The target is the HTH-type transcriptional regulator SutR from Burkholderia.

Target sequence: MRIGQRIRRLRREAKKTLLEVATEAKLSVGFLSQVERHLTGISLSSLVNVAKALDVPLSALIDQPRQAQPDSHEGRRKPYALDARSQWYERLSTTFDGSQINALKVQMMEGYRSEWVAHGGDEFVYVLAGRICYTVGKKDYPLSPGDSLHFDARKRHRVANVGDGPAEVIAVGTLPLFDDRGAGFVSATMDLRKPAPVARATPAEPRAGRRGPAPTRAERDRDAGPAGKEKKAAAKPRASAGKRPAAAKPARKKKS

Starting binder sequence: SDDERWRAEARALLAAIGNGQIDPDLEDQIVELLRSIADDPDHSDELLERFAQALVDAARRAGDDDDARDRVDRLVYRVIDVVPDLLR

All structures and outcomes here are computational predictions, and none has been confirmed by experiment.

## Trial 1: R88K

The starting design is our first reference. R88K exchanges the binder's last residue, Arg88, for another positive side chain. The arginine only grazes target Leu27, Ser28 and Val29.

On assessment, the R88K binder is predicted to perform like the reference, so Arg88 stays. Lys88 just brushes target Ser28 and Val29, which suggests that neither side chain contributes much.

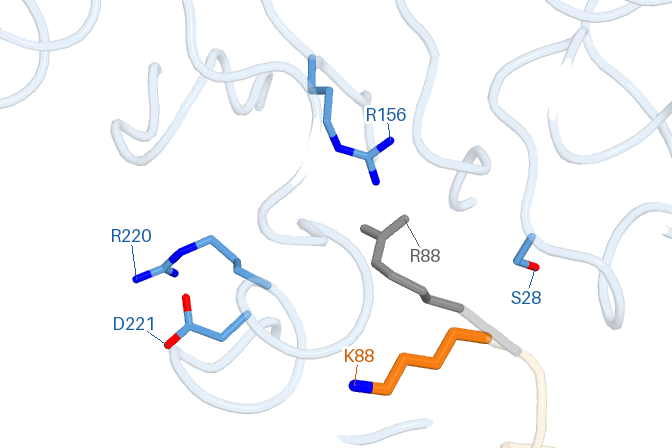
R88K near target Ser28, with the old side chain gray, the new one orange and target residues blue. Dashes in these pictures mark polar contacts in a single prediction; the text goes by what most predictions agree on, which may be fewer bonds.

## Trial 2: A59S

Binder Ala59, in helix 3, rests against target Thr17 and Leu19. A59S adds a hydroxyl to this small side chain.

When evaluated, this binder is predicted to bind more strongly, and it becomes the reference. Ser59 keeps the packing and forms a hydrogen bond to target Thr17. The likely benefit is that serine supplies a polar partner while taking up little extra room.

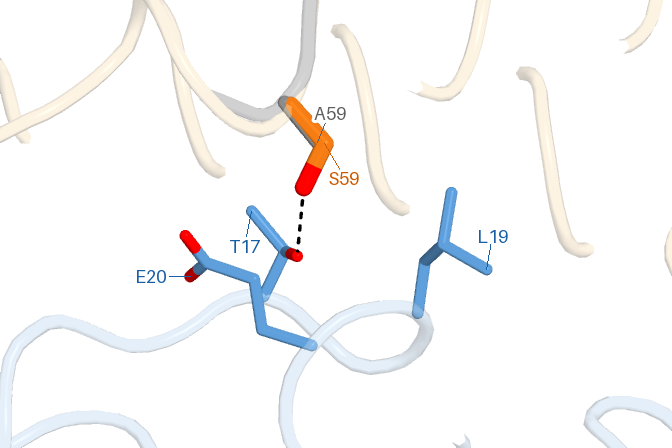
A59S with target Thr17, Leu19 and Glu20, the old binder laid onto the new pose.

## Trial 3: D81F

Binder Asp81, in helix 4, forms a salt bridge with target Arg37. D81F replaces its carboxylate with an aromatic ring.

Think of D81F as a large downgrade to predicted binding; the reference stands. The variant cannot be placed reliably on the target, so its contacts are unknown. Losing the charge that pairs with Arg37 is a plausible cause.

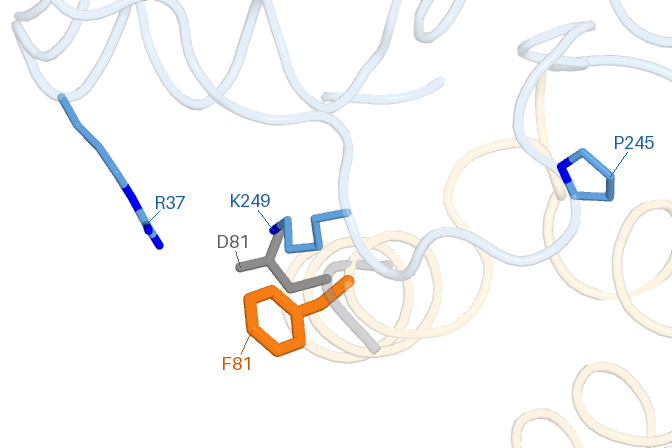
D81F shown with target Arg37.

## Trial 4: D73W

Binder Asp73, in helix 4, makes a salt bridge with target Arg11, lies against Thr17 and hydrogen-bonds to the backbone of Leu18. D73W puts a bulky indole here.

The complex with the D73W variant is predicted to be far less tight than the reference, and Asp73 stays. No dependable binding arrangement emerges. A short carboxylate can both pair with arginine and accept a backbone hydrogen bond, and tryptophan probably replaces neither function.

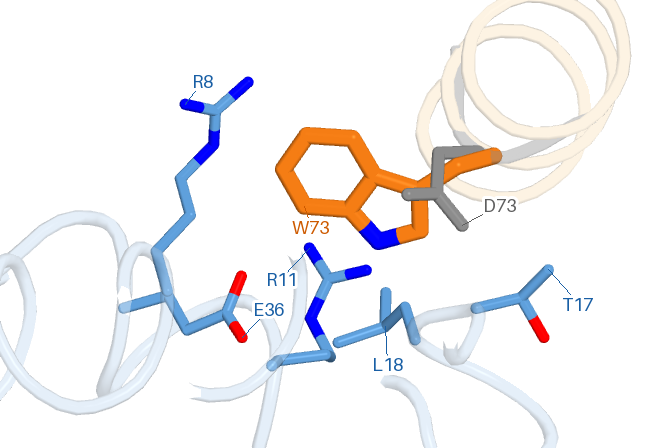
D73W laid onto the earlier design's pose, with target Arg11, Thr17 and Leu18.

## Trial 5: D81V and V82M

These mutations are neighbours in binder helix 4. D81V removes the acid paired with target Arg37, while V82M lengthens a residue that has no consistent contact with the target.

Assessed together, they give a binder expected to underperform the reference by a wide margin, and neither is kept. Its position on the target is uncertain. The result fits a need for the Asp81 salt bridge, although an effect of Met82 cannot be separated out.

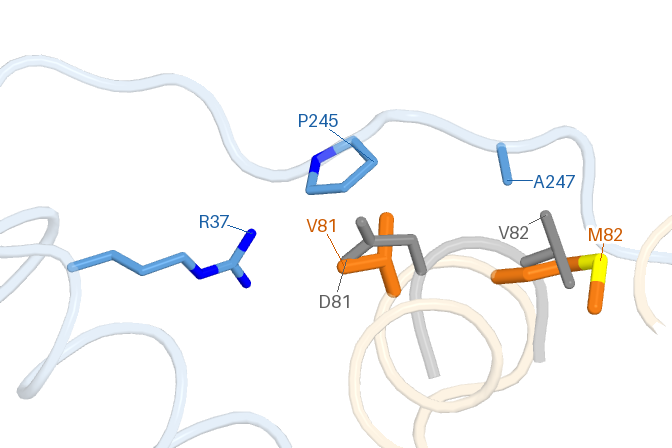
D81V and V82M laid onto the earlier design's pose, with target Arg37.

## Trial 6: R69Y

Binder Arg69, in helix 4, lies along the target loop of Lys15, Lys16 and Thr17, with its positive charge close to that of Lys15. R69Y substitutes a neutral aromatic residue.

Evaluation predicts weaker binding than the reference, so Arg69 remains. Tyr69 hydrogen-bonds to target Arg11 and the Lys16 backbone and touches Arg12, but the binder shifts. Its Asp73 gains a salt bridge with target Arg8 while losing Thr17 and the Leu18 backbone, and its Ser59 loses the hydrogen bond to Thr17. The new interactions apparently do not repay those losses.

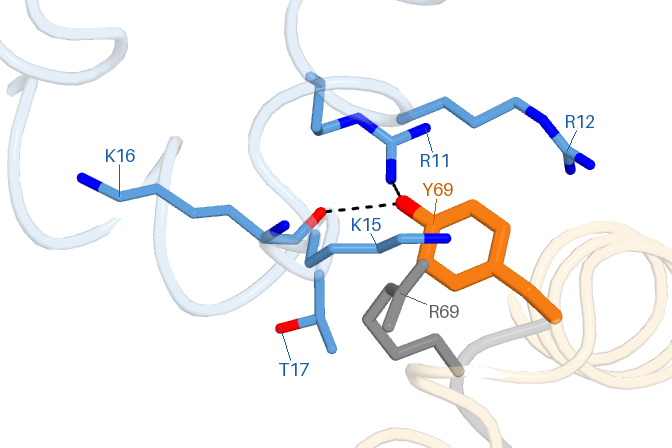
R69Y among target Arg11, Arg12, Lys15, Lys16 and Thr17.

## Trial 7: Y77R

Binder Tyr77, in helix 4, hydrogen-bonds to target Arg11 and Glu36 and sits against Leu18 and Ser33. Y77R introduces a flexible, positive side chain.

Think of Y77R as neutral for predicted binding; the reference keeps Tyr77. In a shifted pose, Arg77 forms a salt bridge with target Glu36, hydrogen-bonds to Ser33 and touches Leu18, against which binder Asp73 now also packs. However, Arg77 approaches target Arg8, Arg11 and Arg37, so repulsion may cancel the gains.

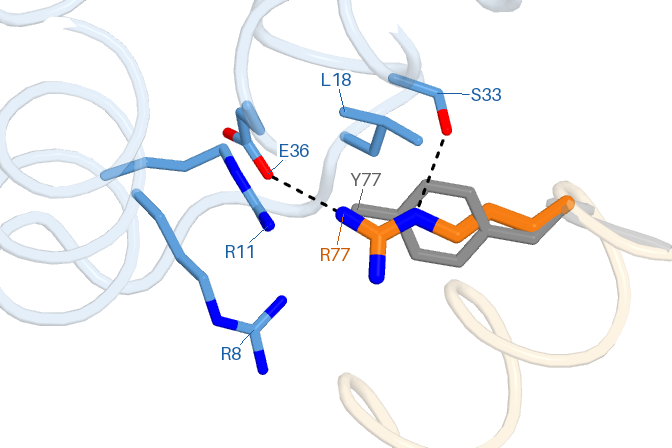
Y77R with target Arg8, Arg11, Leu18, Ser33 and Glu36, the old binder laid onto the new pose.

## Trial 8: D64T and D73N

D64T changes a binder loop residue that touches target Lys15. D73N makes a neutral amide of the binder acid that engages target Arg11, Thr17 and the Leu18 backbone.

The complex with this variant is computed to hold far less tightly than the reference, and both mutations are dropped. The modelling settles on no reliable pose. Since asparagine is close to aspartate in size, lost charge at position 73 is a reasonable suspect, but D64T may share responsibility.

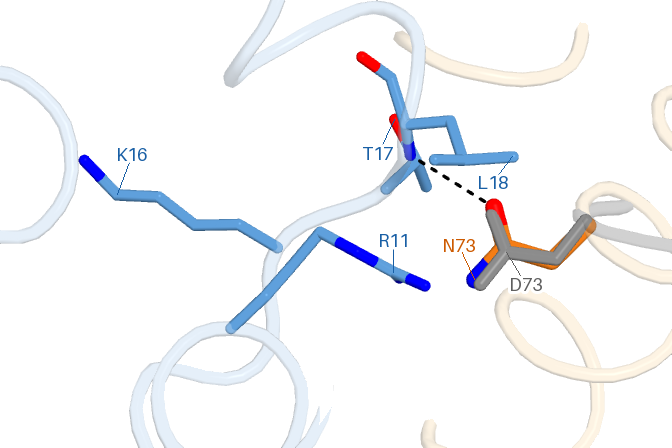
D73N with target Arg11, Lys16, Thr17 and Leu18.

## Trial 9: R88S

In the current reference, binder Arg88 makes only a glancing contact with target Ser28. R88S shortens the side chain and removes its charge.

Once assessed, this binder is predicted to match the reference, which stays unchanged. The pose moves, and Ser88 has no lasting contact with the target. With arginine, lysine and serine performing alike, this terminal side chain seems to matter little.

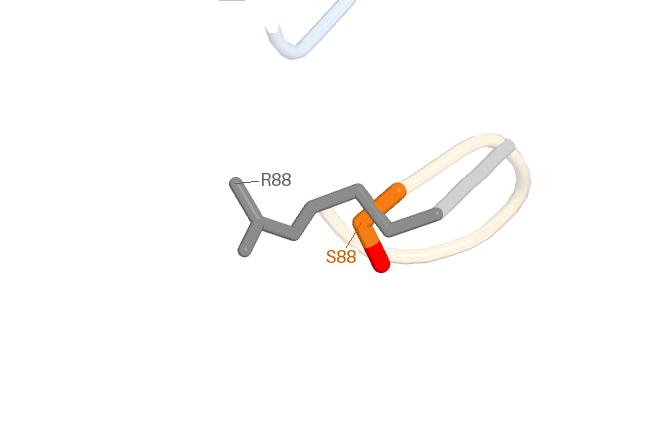
R88S, with the old binder laid onto the new pose and no target residue close enough to draw.

## Trial 10: V56Q and L87F

Binder Val56, in helix 3, touches target Leu19, and binder Leu87, in the final loop, touches Leu19 and Val29. V56Q brings a longer, polar side chain and L87F an aromatic one.

Evaluated as a pair, they give stronger predicted binding, and both enter the reference. Gln56 and Phe87 meet the same partners as their predecessors, so the contacts alone do not explain the gain. The ring may cover the hydrophobic patch more fully, but neither mutation is tested alone.

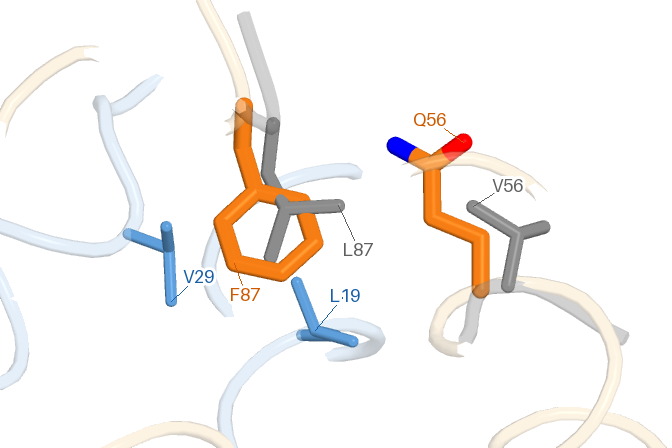
V56Q and L87F with target Leu19 and Val29.

## Trial 11: I80V

Binder Ile80, in helix 4, leans on target Val29. I80V shortens it by a carbon while keeping it branched and hydrophobic.

Think of I80V as a large upgrade to predicted binding, carried forward into the reference. Val80 sits against both Val29 and Gly30 of the target. Glycine has no side chain, so a shorter residue may let the binder helix settle closer to the target backbone.

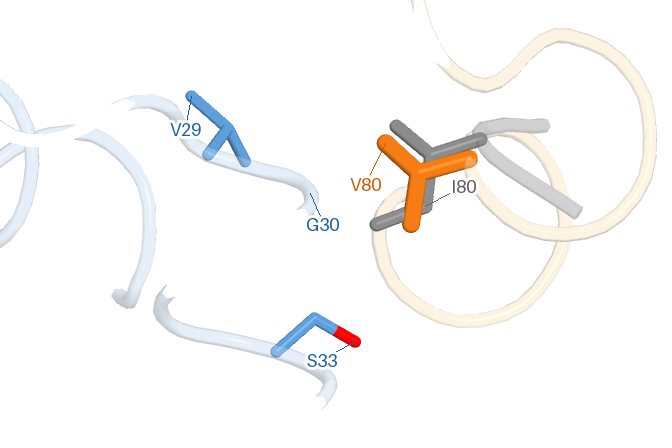
I80V beside target Val29, Gly30 and Ser33.

## Trial 12: S59Q

Binder Ser59 hydrogen-bonds to target Thr17 and fits against Thr17 and Leu19. S59Q keeps the position polar but extends its reach.

The S59Q complex is modelled as far less tight than the reference, so Ser59 is retained. Gln59 still touches Thr17 but loses the hydrogen bond and the Leu19 contact. As the binder moves, its Arg60 reaches target Thr17 and pairs with Glu20, its Arg69 leaves target Lys15 and Lys16 for Arg12, and its Asp66 loses a salt bridge with Lys15. Glutamine is probably too long for a space that accepts alanine or serine.

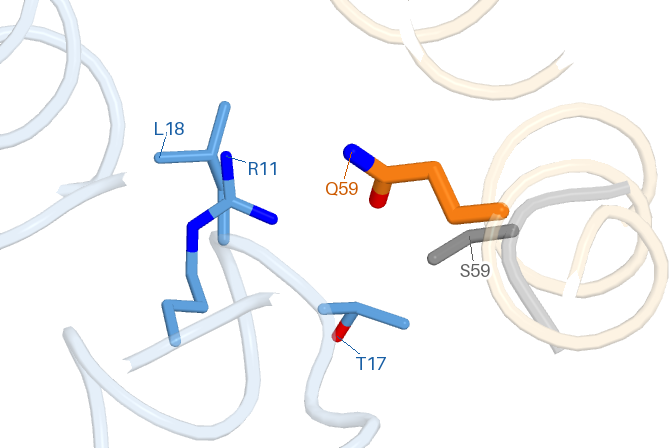
S59Q with target Arg11, Thr17 and Leu18, the old binder laid onto the new pose.

## Trial 13: D81W

D81W replaces binder Asp81, the salt-bridge partner of target Arg37, with the largest aromatic side chain.

On assessment, the binder is predicted to fall far below the reference, and Asp81 stays. Trp81 lies against target Arg37 and Leu39, but this packing apparently cannot stand in for the charge pair. The phenylalanine and valine variants support the same reading.

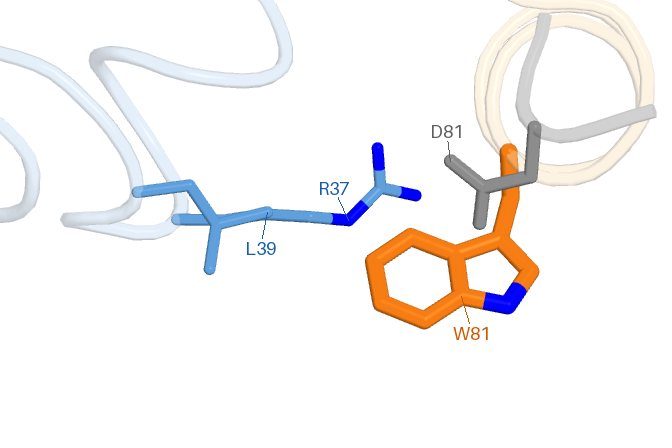
D81W beside target Arg37 and Leu39.

## Trial 14: R69Y

R69Y is now made in a reference that also carries Gln56, Val80 and Phe87. Binder Arg69 still runs along target Lys15, Lys16 and Thr17, near the like charge of Lys15.

Evaluated here, the variant is expected to bind far more weakly than the reference and is set aside. Tyr69 again hydrogen-bonds to target Arg11 and the Lys16 backbone, and it contacts Arg12, Lys16 and Thr17. Binder Asp73 loses its packing against Thr17 in both R69Y trials. Tyrosine may therefore disturb this neighbour, though the contacts do not fully explain so large a drop.

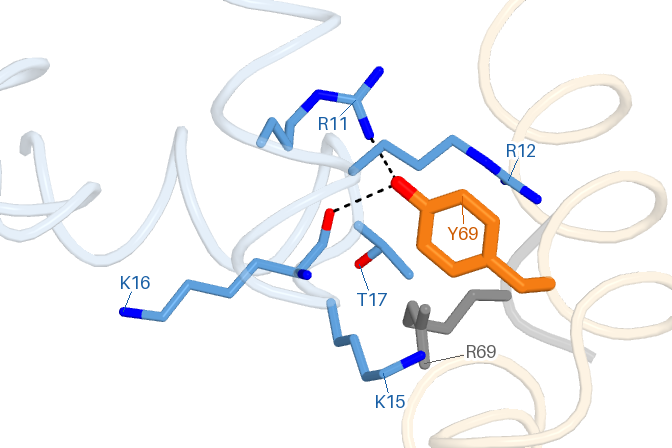
R69Y with target Arg11, Arg12, Lys15, Lys16 and Thr17.

## Trial 15: D66E

Binder Asp66, in helix 4, forms a salt bridge with target Lys15. D66E carries the same charge on a longer side chain.

Think of D66E as leaving predicted binding about where it is; Asp66 stays. Glu66 pairs with target Arg12 instead, and the charge of binder Arg69 is no longer close to Lys15. Trading one basic partner for another appears to be a roughly even exchange.

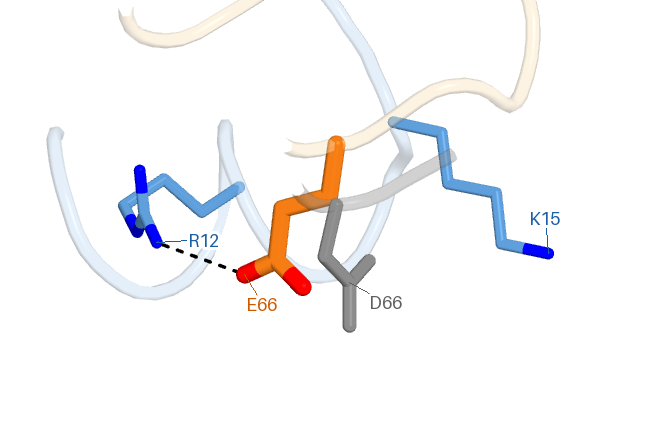
D66E with target Arg12 and Lys15.

## Trial 16: V80A

Binder Val80 rests on target Val29 and Gly30. V80A reduces its side chain to a methyl group.

The complex with the V80A variant is predicted to be less tight than the reference, which keeps Val80. Ala80 scarcely reaches either target residue. With isoleucine also ranking below valine, this site seems to favor an intermediate size.

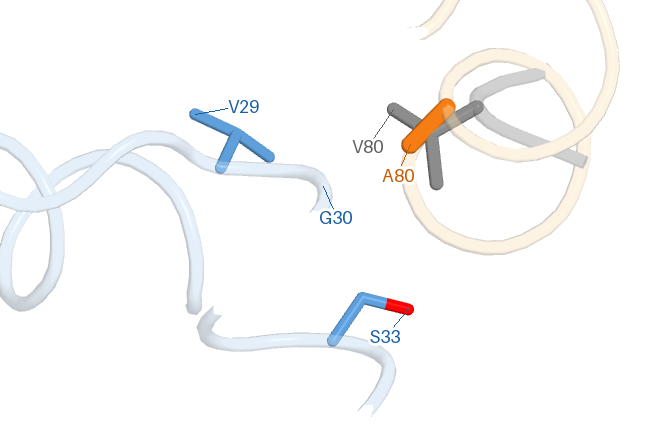
V80A beside target Val29, Gly30 and Ser33.

## Trial 17: D66Y and R69D

D66Y removes the binder acid paired with target Lys15. R69D shortens the binder side chain lying along target Lys15, Lys16 and Thr17 and reverses its charge.

Assessed with both mutations, the binder is predicted to underperform the reference greatly, and neither is adopted. There is no trustworthy pose to inspect. An acid at 69 might seem suited to the nearby lysines, but the lost salt bridge, reduced packing along the loop, or both may outweigh any attraction.

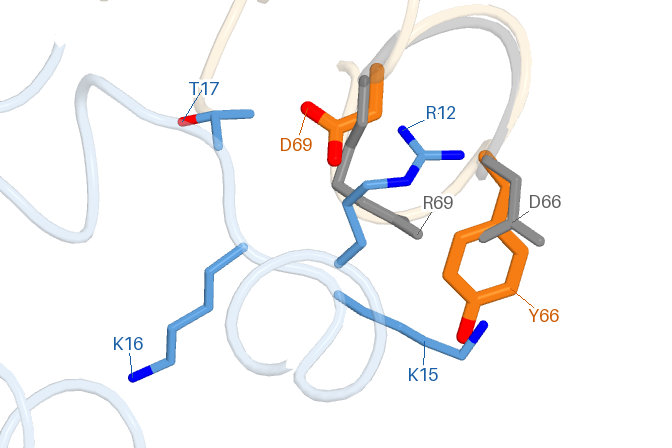
D66Y and R69D laid onto the earlier design's pose, with target Arg12, Lys15, Lys16 and Thr17.

## What the predictions favor

The best design carries V56Q, A59S, I80V and L87F. It is predicted to bind far better than the start, and its interface is modelled with confidence.

Final binder sequence: SDDERWRAEARALLAAIGNGQIDPDLEDQIVELLRSIADDPDHSDELLERFAQALQDASRRAGDDDDARDRVDRLVYRVVDVVPDLFR

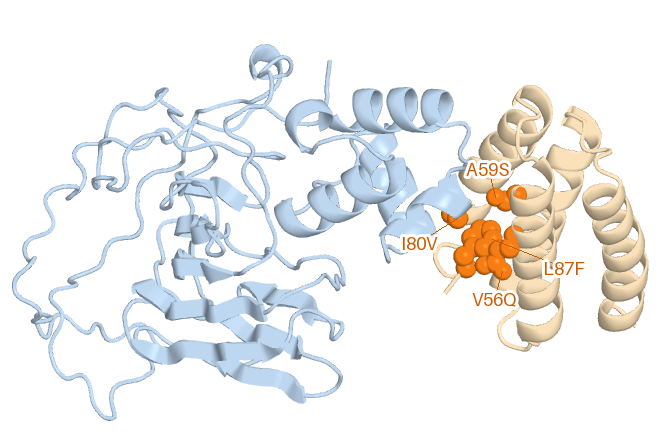
The final complex, with the target pale blue, the binder pale orange and side chains that differ from the start as orange spheres.

The predictions favor acids along binder helix 4, facing SutR's basic residues: Asp66 with Lys15, Asp70 with Arg12, Asp73 with Arg11 and Asp81 with Arg37. Asp73 and Asp81 look especially important, since every variant lacking either fares far worse. Position 66 also accepts glutamate, while position 70 is untested.

Elsewhere, they favor a close fit in size. Binder position 59 suits a small hydroxyl side chain that can hydrogen-bond to target Thr17, and position 80 suits valine against target Val29 and Gly30. Binder Gln56 and Phe87 are favored as a pair around target Leu19, which binder Val76 also touches. Binder position 77 can engage target Glu36 through tyrosine or arginine, and position 88 is tolerant.

The predictions argue against replacing Asp73 or Asp81 with hydrophobic residues, lengthening Ser59 to glutamine or shrinking Val80 to alanine. They also favor keeping binder Arg69 over tyrosine along the target's Lys15 to Thr17 loop, despite the neighbouring positive charge.